Redesigning a minibinder for an actinomycete methyltransferase

The target was a class I SAM-dependent methyltransferase from Actinomycetes, possibly just one domain of it.

Target sequence: MHELDQQLIARWSASINGQIIDAGCGPGHWTSYLHGQGATIEGIDLVPEFINDARRRFPEVPFRLGSFIAMESADRIASGVLAWYSLIHISPDDVPLALREFARILVPGGHLLIGFFDGLPRTPSHMRLQLRTTGPLSRWSAF

Starting minibinder: MDEEFEEKVELGERIAEFIWSLVHPPVTLSVVFRPRDDPDELYEVIATADDDGEMVARVRRYRR

Backbone model:
């Protein structure tokens, strides 16, 4: 985990009073890190192997197998949603579904944090997201 | 060079505007990205609603 990422995410998490959902938690490193900082947090991932590994490594941290485009969570249960590089792995057509699920489970005034890479390494200005020409977020998966 | 910074900010703001149009409501949105060719930088675009419910955004740059 990168030092700047840790600073930003820890600061974001510390300002949240309530349940945080780590949407697309993978093997659970961010979920475990924030849990260790005192956050009320649960990790959700579609990949069974990731959830099994996360539960084995971090037995005191809650993890759940699930899809963040069709979450098994009630409306308005989360004060924060973390999607750290999660959206870059799904079909561009599914991204709006995920964002609507994040919005559905967040309380009013809740916090959404989304992390991803910018364009190609050498020329970031040439790999712009063009929302009107390529549809929502389709260019993000090319990272 | 501030030109590279402005281009990255513009990209982040467009991403934030798109996400904001889908989630609408009263959330605080942070869109964070790292240039692949410069791992020592991090950009955060922070979008909130003003009193009229319109998106306002500010940008924070993190460096080592």
């Amino acid at each position: 985990m990168h030092e700047l990422d840790q600073q930003l995410i820890a600061r974001w998490s510390a300002s949240i009073n309530g349940q945080i959902i780590d949407a697309g938690c993978g093997p659970g490193h961010w979920t475990s890190y924030l849990h260790g900082q005192g956050a009320t947090i649960e990790g959700i991932d579609l990949v069974p192997e990731f959830i099994n590994d996360a539960r084995r490594r971090f037995p005191e941290v809650p993890f759940r197998l699930g899809s963040f485009i069709a979450m098994e969570s009630a409306d308005r249960i989360a004060s924060g949603v973390l999607a750290w590089y999660s959206l870059i792995h799904i079909s561009p057509d599914d991204v709006p579904l995920a964002l609507r699920e994040f919005a559905r489970i967040l309380v009013p005034g809740g916090h959404l944090l989304i992390g991803f890479f910018d364009g190609l390494p050498r020329t970031p200005s040439h790999m712009r997201l063009q929302l009107r020409t390529t549809g929502p977020l389709s260019r993000w998966s090319a990272f | 060079m501030d030109e590279e910074f402005e281009e990255k900010v513009e990209l982040g703001e467009r991403i934030a505007e798109f996400i904001w149009s889908l989630v609408h409501p009263p959330v605080t949105l942070s869109v964070v990205f790292r240039p692949r060719d410069d791992p020592d930088e991090l950009y955060e675009v922070i979008a909130t609603a003003d009193d009229d419910g319109e998106m306002v955004a500010r940008v924070r740059r993190y460096r080592r």

Nothing here was measured in the lab: the structures and binding effects are all computational predictions.

The first step put valine in place of Ile19, a residue in the binder's first helix that lay against the target's Leu99 and Ile114. Predicted affinity stayed about level, so the starting design remained the template, the best design so far on which each change was made. Valine reached the same partners, suggesting that this greasy patch could accept a slightly smaller side chain.

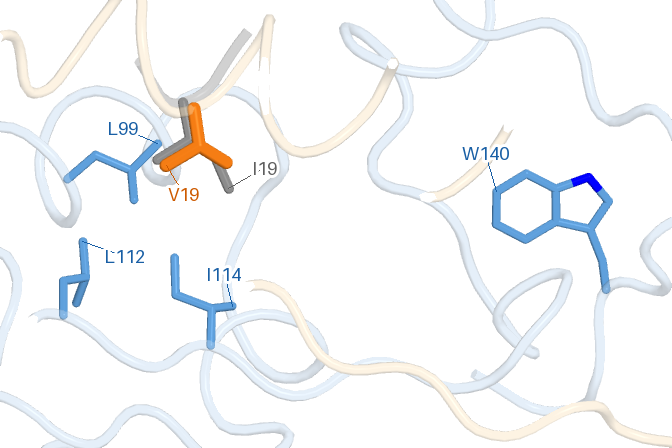
Valine in place of Ile19 near the target's Leu99 and Ile114, with the old side chain gray, the new one orange and target residues blue. Dashes in these pictures mark polar contacts in a single prediction; some don't hold up in repeat predictions, and the text doesn't count them.

Next came phenylalanine in place of Arg34, a binder loop residue that hydrogen-bonded to the target's His2 and formed a salt bridge with its Asp5. The result scored about even with the template and was not kept. The ring settled against the target's Asp5, Trp84, Tyr85 and Phe117, and that aromatic packing may have offset the lost polar bonds.

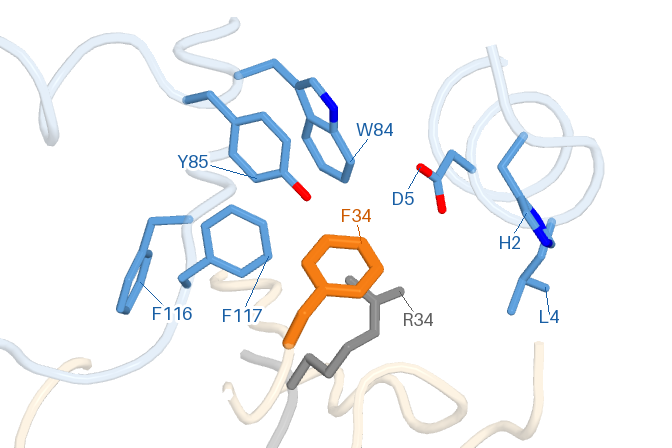
Phenylalanine in place of Arg34, with the target's His2, Asp5, Trp84, Tyr85 and Phe117.

Leu42, on the binder's second strand, rested on the target's Leu4 and Leu8. With phenylalanine in its place, predicted affinity fell. The ring met the same leucines, but the binder shifted and lost contacts with the target's His2, so the spot may have been sensitive to side-chain shape.

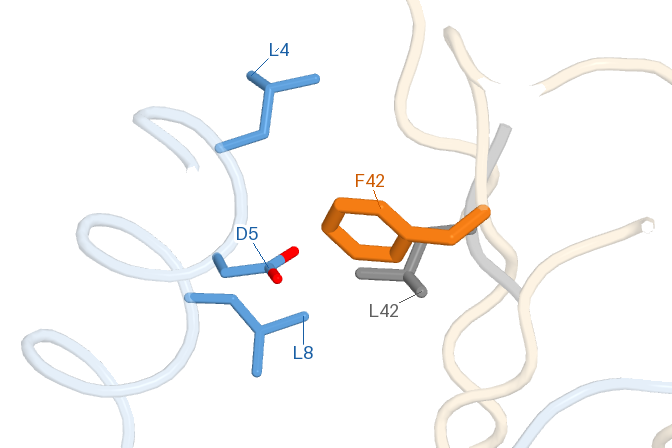
Phenylalanine in place of Leu42, beside the target's Leu4, Asp5 and Leu8.

The fourth step tried proline in place of Arg36, in a binder loop that only grazed the target's Asp118 and Gly119. This was expected neither to help nor to hurt, and the template stood. Proline still brushed the target's Asp118, and there had probably been little to lose.

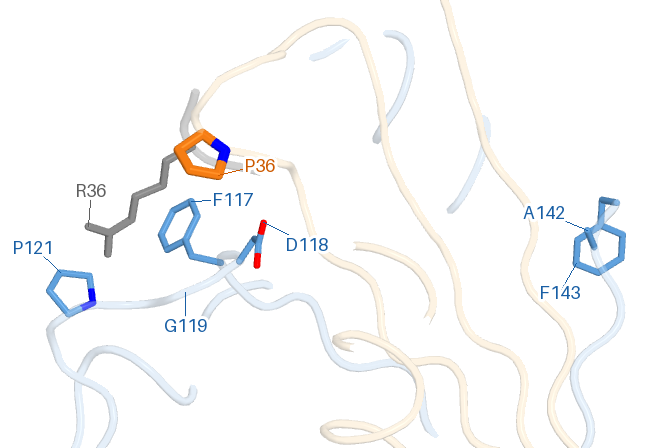
Proline in place of Arg36, near the target's Asp118 and Gly119.

Then came arginine in place of Leu11, a position on the binder's first helix with no lasting hold on the target. Predicted affinity rose, and this became the template. The arginine formed a salt bridge with the target's Asp118 and a hydrogen bond to its Gly119 backbone. A long, positive side chain apparently suited this polar loop, which leucine had left unused.

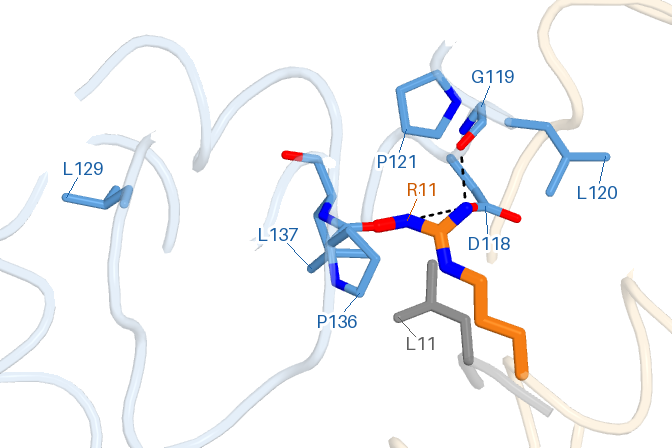
Arginine in place of Leu11, with the target's Asp118, Gly119 and Leu120.

The sixth step put histidine in place of Pro25, a binder loop residue that also lacked a stable partner. It scored above the template and was carried forward. Histidine hydrogen-bonded to the backbone of the target's Leu106 and leaned on its Pro108, probably adding an anchor, since proline has no hydrogen-bond donor. The binder also moved, bringing its Phe18 onto the target's Pro96 and Leu99. Its Arg11 lost the salt bridge, so that pairing was evidently not essential.

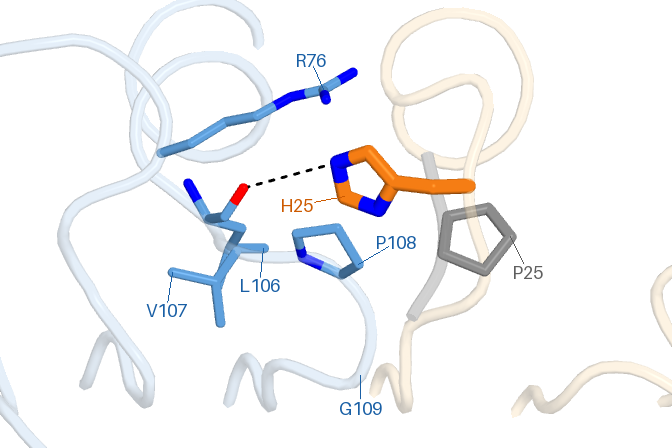
Histidine in place of Pro25, next to the target's Leu106 and Pro108.

Three binder changes followed together: histidine in place of Glu7, histidine in place of Arg11 and isoleucine in place of Leu42. Glu7 had no regular partner, Arg11 lay on the target's Leu120, and Leu42 touched its Leu4, Asp5 and Leu8. The combination was expected to hurt and was dropped. Neither histidine held onto the target, and isoleucine retained only the leucine contacts. Losing arginine's reach was a plausible cause, though no change was isolated.

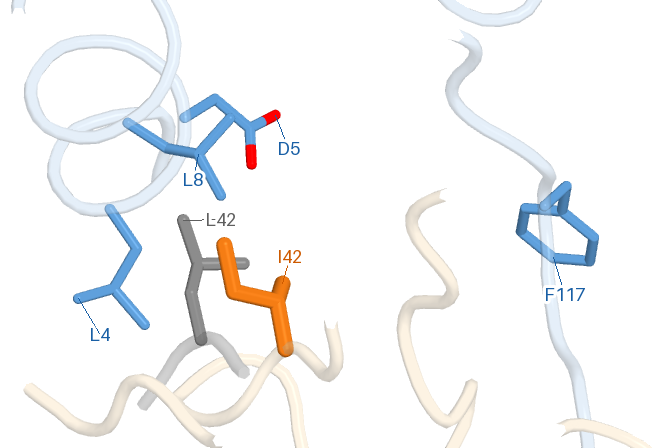
Isoleucine in place of Leu42, with the target's Leu4, Asp5 and Leu8.

The eighth step combined leucine in place of Arg14, methionine in place of Glu17 and tryptophan in place of Leu22, all on the binder's first helix. Arg14 and Glu17 had only skimmed the target, while Leu22 sat against its Arg100 and Ala103. This design scored below the template. Leucine found the target's Leu131, methionine its Trp140, and tryptophan its Pro96, Leu99 and Arg100, but the binder's Ile15 and Phe18 both left Leu99. The new packing may have displaced better packing, although the blame could not be divided.

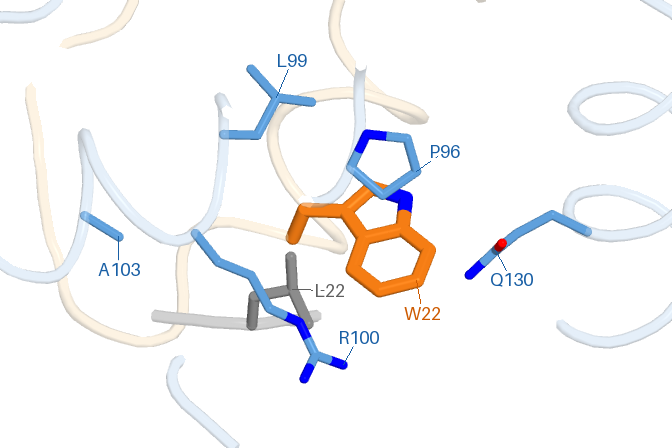
Tryptophan in place of Leu22, by the target's Pro96, Leu99, Arg100 and Ala103.

Val32, on the binder's first strand, touched the target's Leu8 and Trp84 and made backbone hydrogen bonds with its Ile114 and Phe116. Alanine in its place left predicted affinity essentially unchanged and was not adopted. The Leu8 contact went, but the Trp84 contact and backbone bonds survived, suggesting that strand pairing mattered more here than side-chain size.

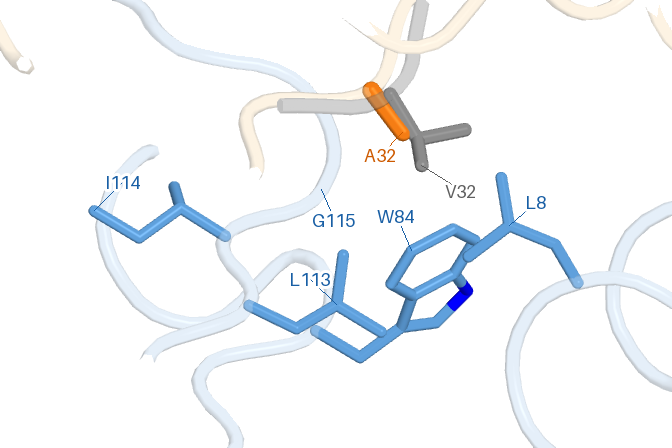
Alanine in place of Val32, with the target's Leu8, Trp84 and Ile114.

The tenth step brought tyrosine in place of Ile19, asparagine in place of Arg34 and lysine in place of Glu41. The binder's Ile19 had been nestled against the target's Leu99, Ala103 and Leu112, Arg34 had engaged its Asp5 and Phe117, and Glu41 had just brushed its Leu4. Predicted affinity fell steeply. Tyrosine lay against the target's Leu87, Leu99 and Ile114, asparagine made only backbone bonds, and lysine found no steady partner. Crowding under the helix and the missing salt bridge were both reasonable suspects, but their effects could not be separated.

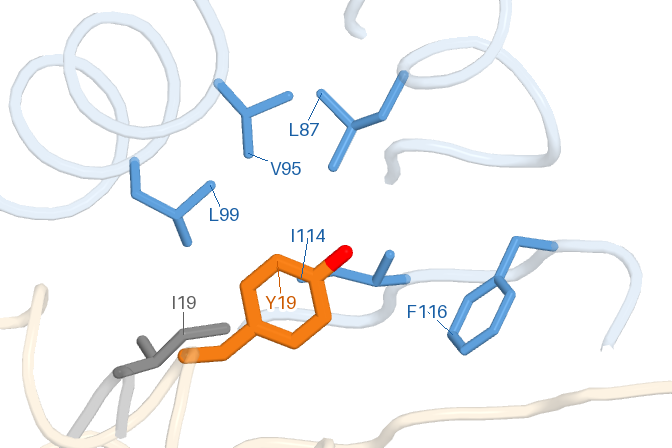
Tyrosine in place of Ile19 near the target's Leu87, Leu99 and Ile114, with the old binder laid onto the new pose.

Next was lysine in place of Tyr62, which sat on the binder's third strand and covered the target's Leu8. The change was expected to hurt, and the template stayed. Lysine gave up that packing and came close to the target's own Arg11, where the like charges probably repelled.

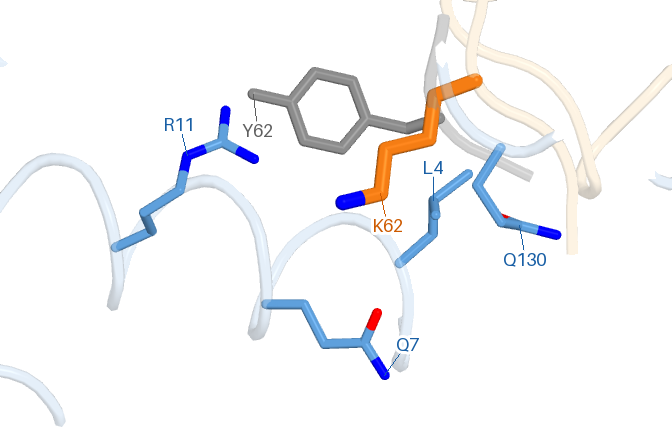
Lysine in place of Tyr62 near the target's Leu4, Gln7 and Arg11, with the old binder laid onto the new pose.

The twelfth step put serine in place of Val9, a residue of the binder's first helix with no consistent target contact. It scored below the template. Serine found no partner either, so direct contacts did not explain the drop. An indirect effect was possible, as the binder's Ile15 and Phe18 lost some of their packing on the target.

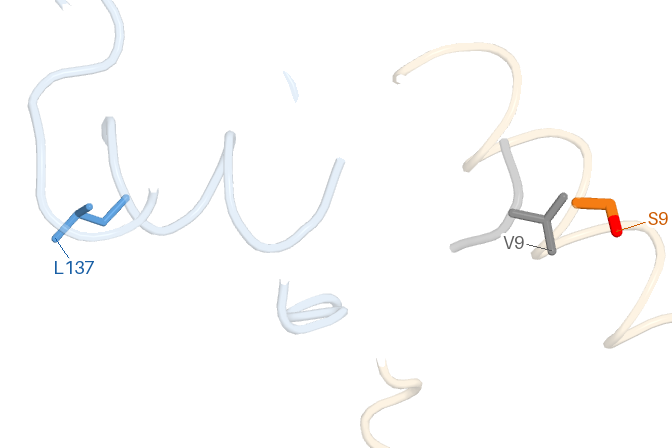
Serine in place of Val9, shown with the target's Leu137.

Leucine in place of Arg34 came next, where the binder's arginine paired with the target's Asp5 and touched its Phe117. Predicted affinity fell. Leucine reached the target's Trp84, Tyr85 and Phe117, much as phenylalanine had on an earlier template, but perhaps the smaller, nonaromatic side chain could not repay the lost salt bridge.

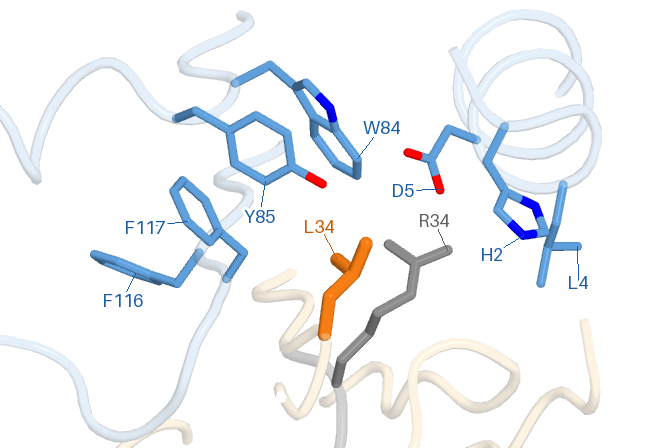
Leucine in place of Arg34, with the target's Asp5, Trp84, Tyr85 and Phe117.

The fourteenth step tried arginine in place of Glu17, a binder helix residue in faint contact with the target's Leu131, Arg132 and Thr133. This was expected to help, and it became the new template. The arginine formed no persistent contact, so the interface offered no clear explanation for the gain.

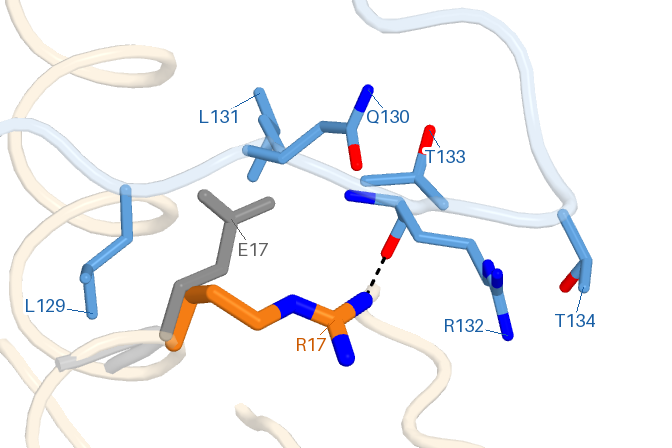
Arginine in place of Glu17, near the target's Leu131, Arg132 and Thr133.

Along the same binder helix, arginine then went in place of Glu7, which had no stable target partner. Predicted affinity held about steady, and the change was left out. The new side chain found no partner either. Although the binder's Arg11 regained its salt bridge to the target's Asp118, extra positive charge was apparently no automatic benefit.

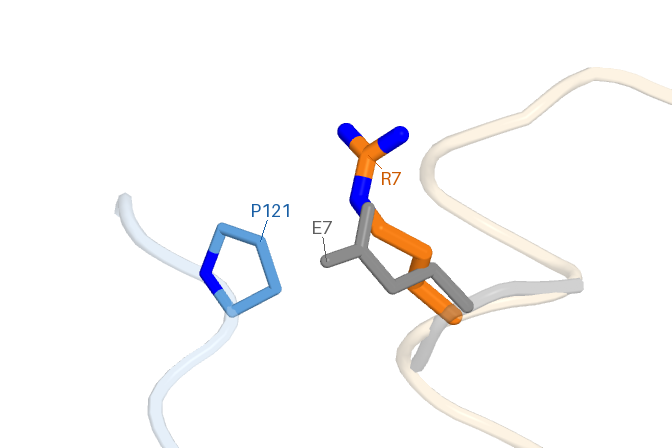
Arginine in place of Glu7, shown with the target's Pro121.

The sixteenth step joined arginine in place of Glu10, valine in place of Leu29 and valine in place of Glu41. The binder's Glu10 had no steady contact, Leu29 lay on the target's Leu112, and Glu41 grazed its Leu4. The design scored above the template, and all three changes were kept. Each new residue had much the same contacts as its predecessor. Elsewhere, the binder's Val31 regained the target's Phe116 and its Arg34 touched the target's His2, while its Arg64 lost a salt bridge. The gain could not be assigned to any one change.

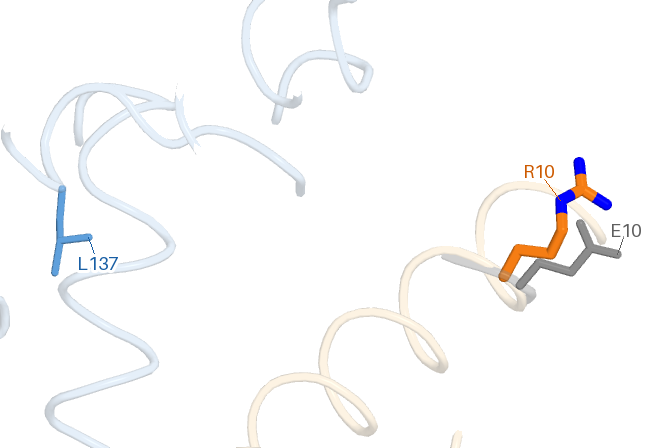
Arginine in place of Glu10, shown with the target's Leu137.

That design was the best overall. Carrying Arg10, Arg11, Arg17, His25, Val29 and Val41, it scored far above the starting minibinder, and its interface was predicted with confidence.

Final minibinder: MDEEFEEKVRRGERIARFIWSLVHHPVTVSVVFRPRDDPDVLYEVIATADDDGEMVARVRRYRR

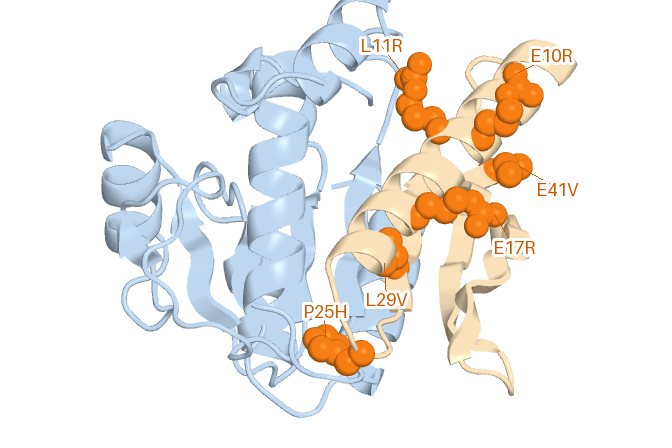
The whole final complex, with the target pale blue, the binder pale orange and side chains that differ from the start as orange spheres.

The predictions favored a binder whose strand, at positions 28 to 32, paired backbone to backbone with the target from Gly110 to Phe116, with modest hydrophobic side chains sufficient at 29 and 32. Beside it, the binder's Ile15, Phe18, Ile19 and Leu22 covered the patch around the target's Leu99 and Ala103. At the edges, the favored binder residues were arginine at 11, reaching the target's Asp118 to Leu120 loop, and histidine at 25, bonding to its Leu106 backbone. Binder position 34 did best with arginine for the target's Asp5, or with phenylalanine for the aromatic residues nearby, while leucine at 42 and tyrosine at 62 suited the target's Leu8.

In the binder, the predictions argued against lysine at 62, phenylalanine at 42, leucine at 34 and serine at 9. Large aromatics at 19 and 22 also called for caution, though they appeared only in combinations that scored lower. Arginine at 17 was favored too, for reasons the modelled contacts did not reveal.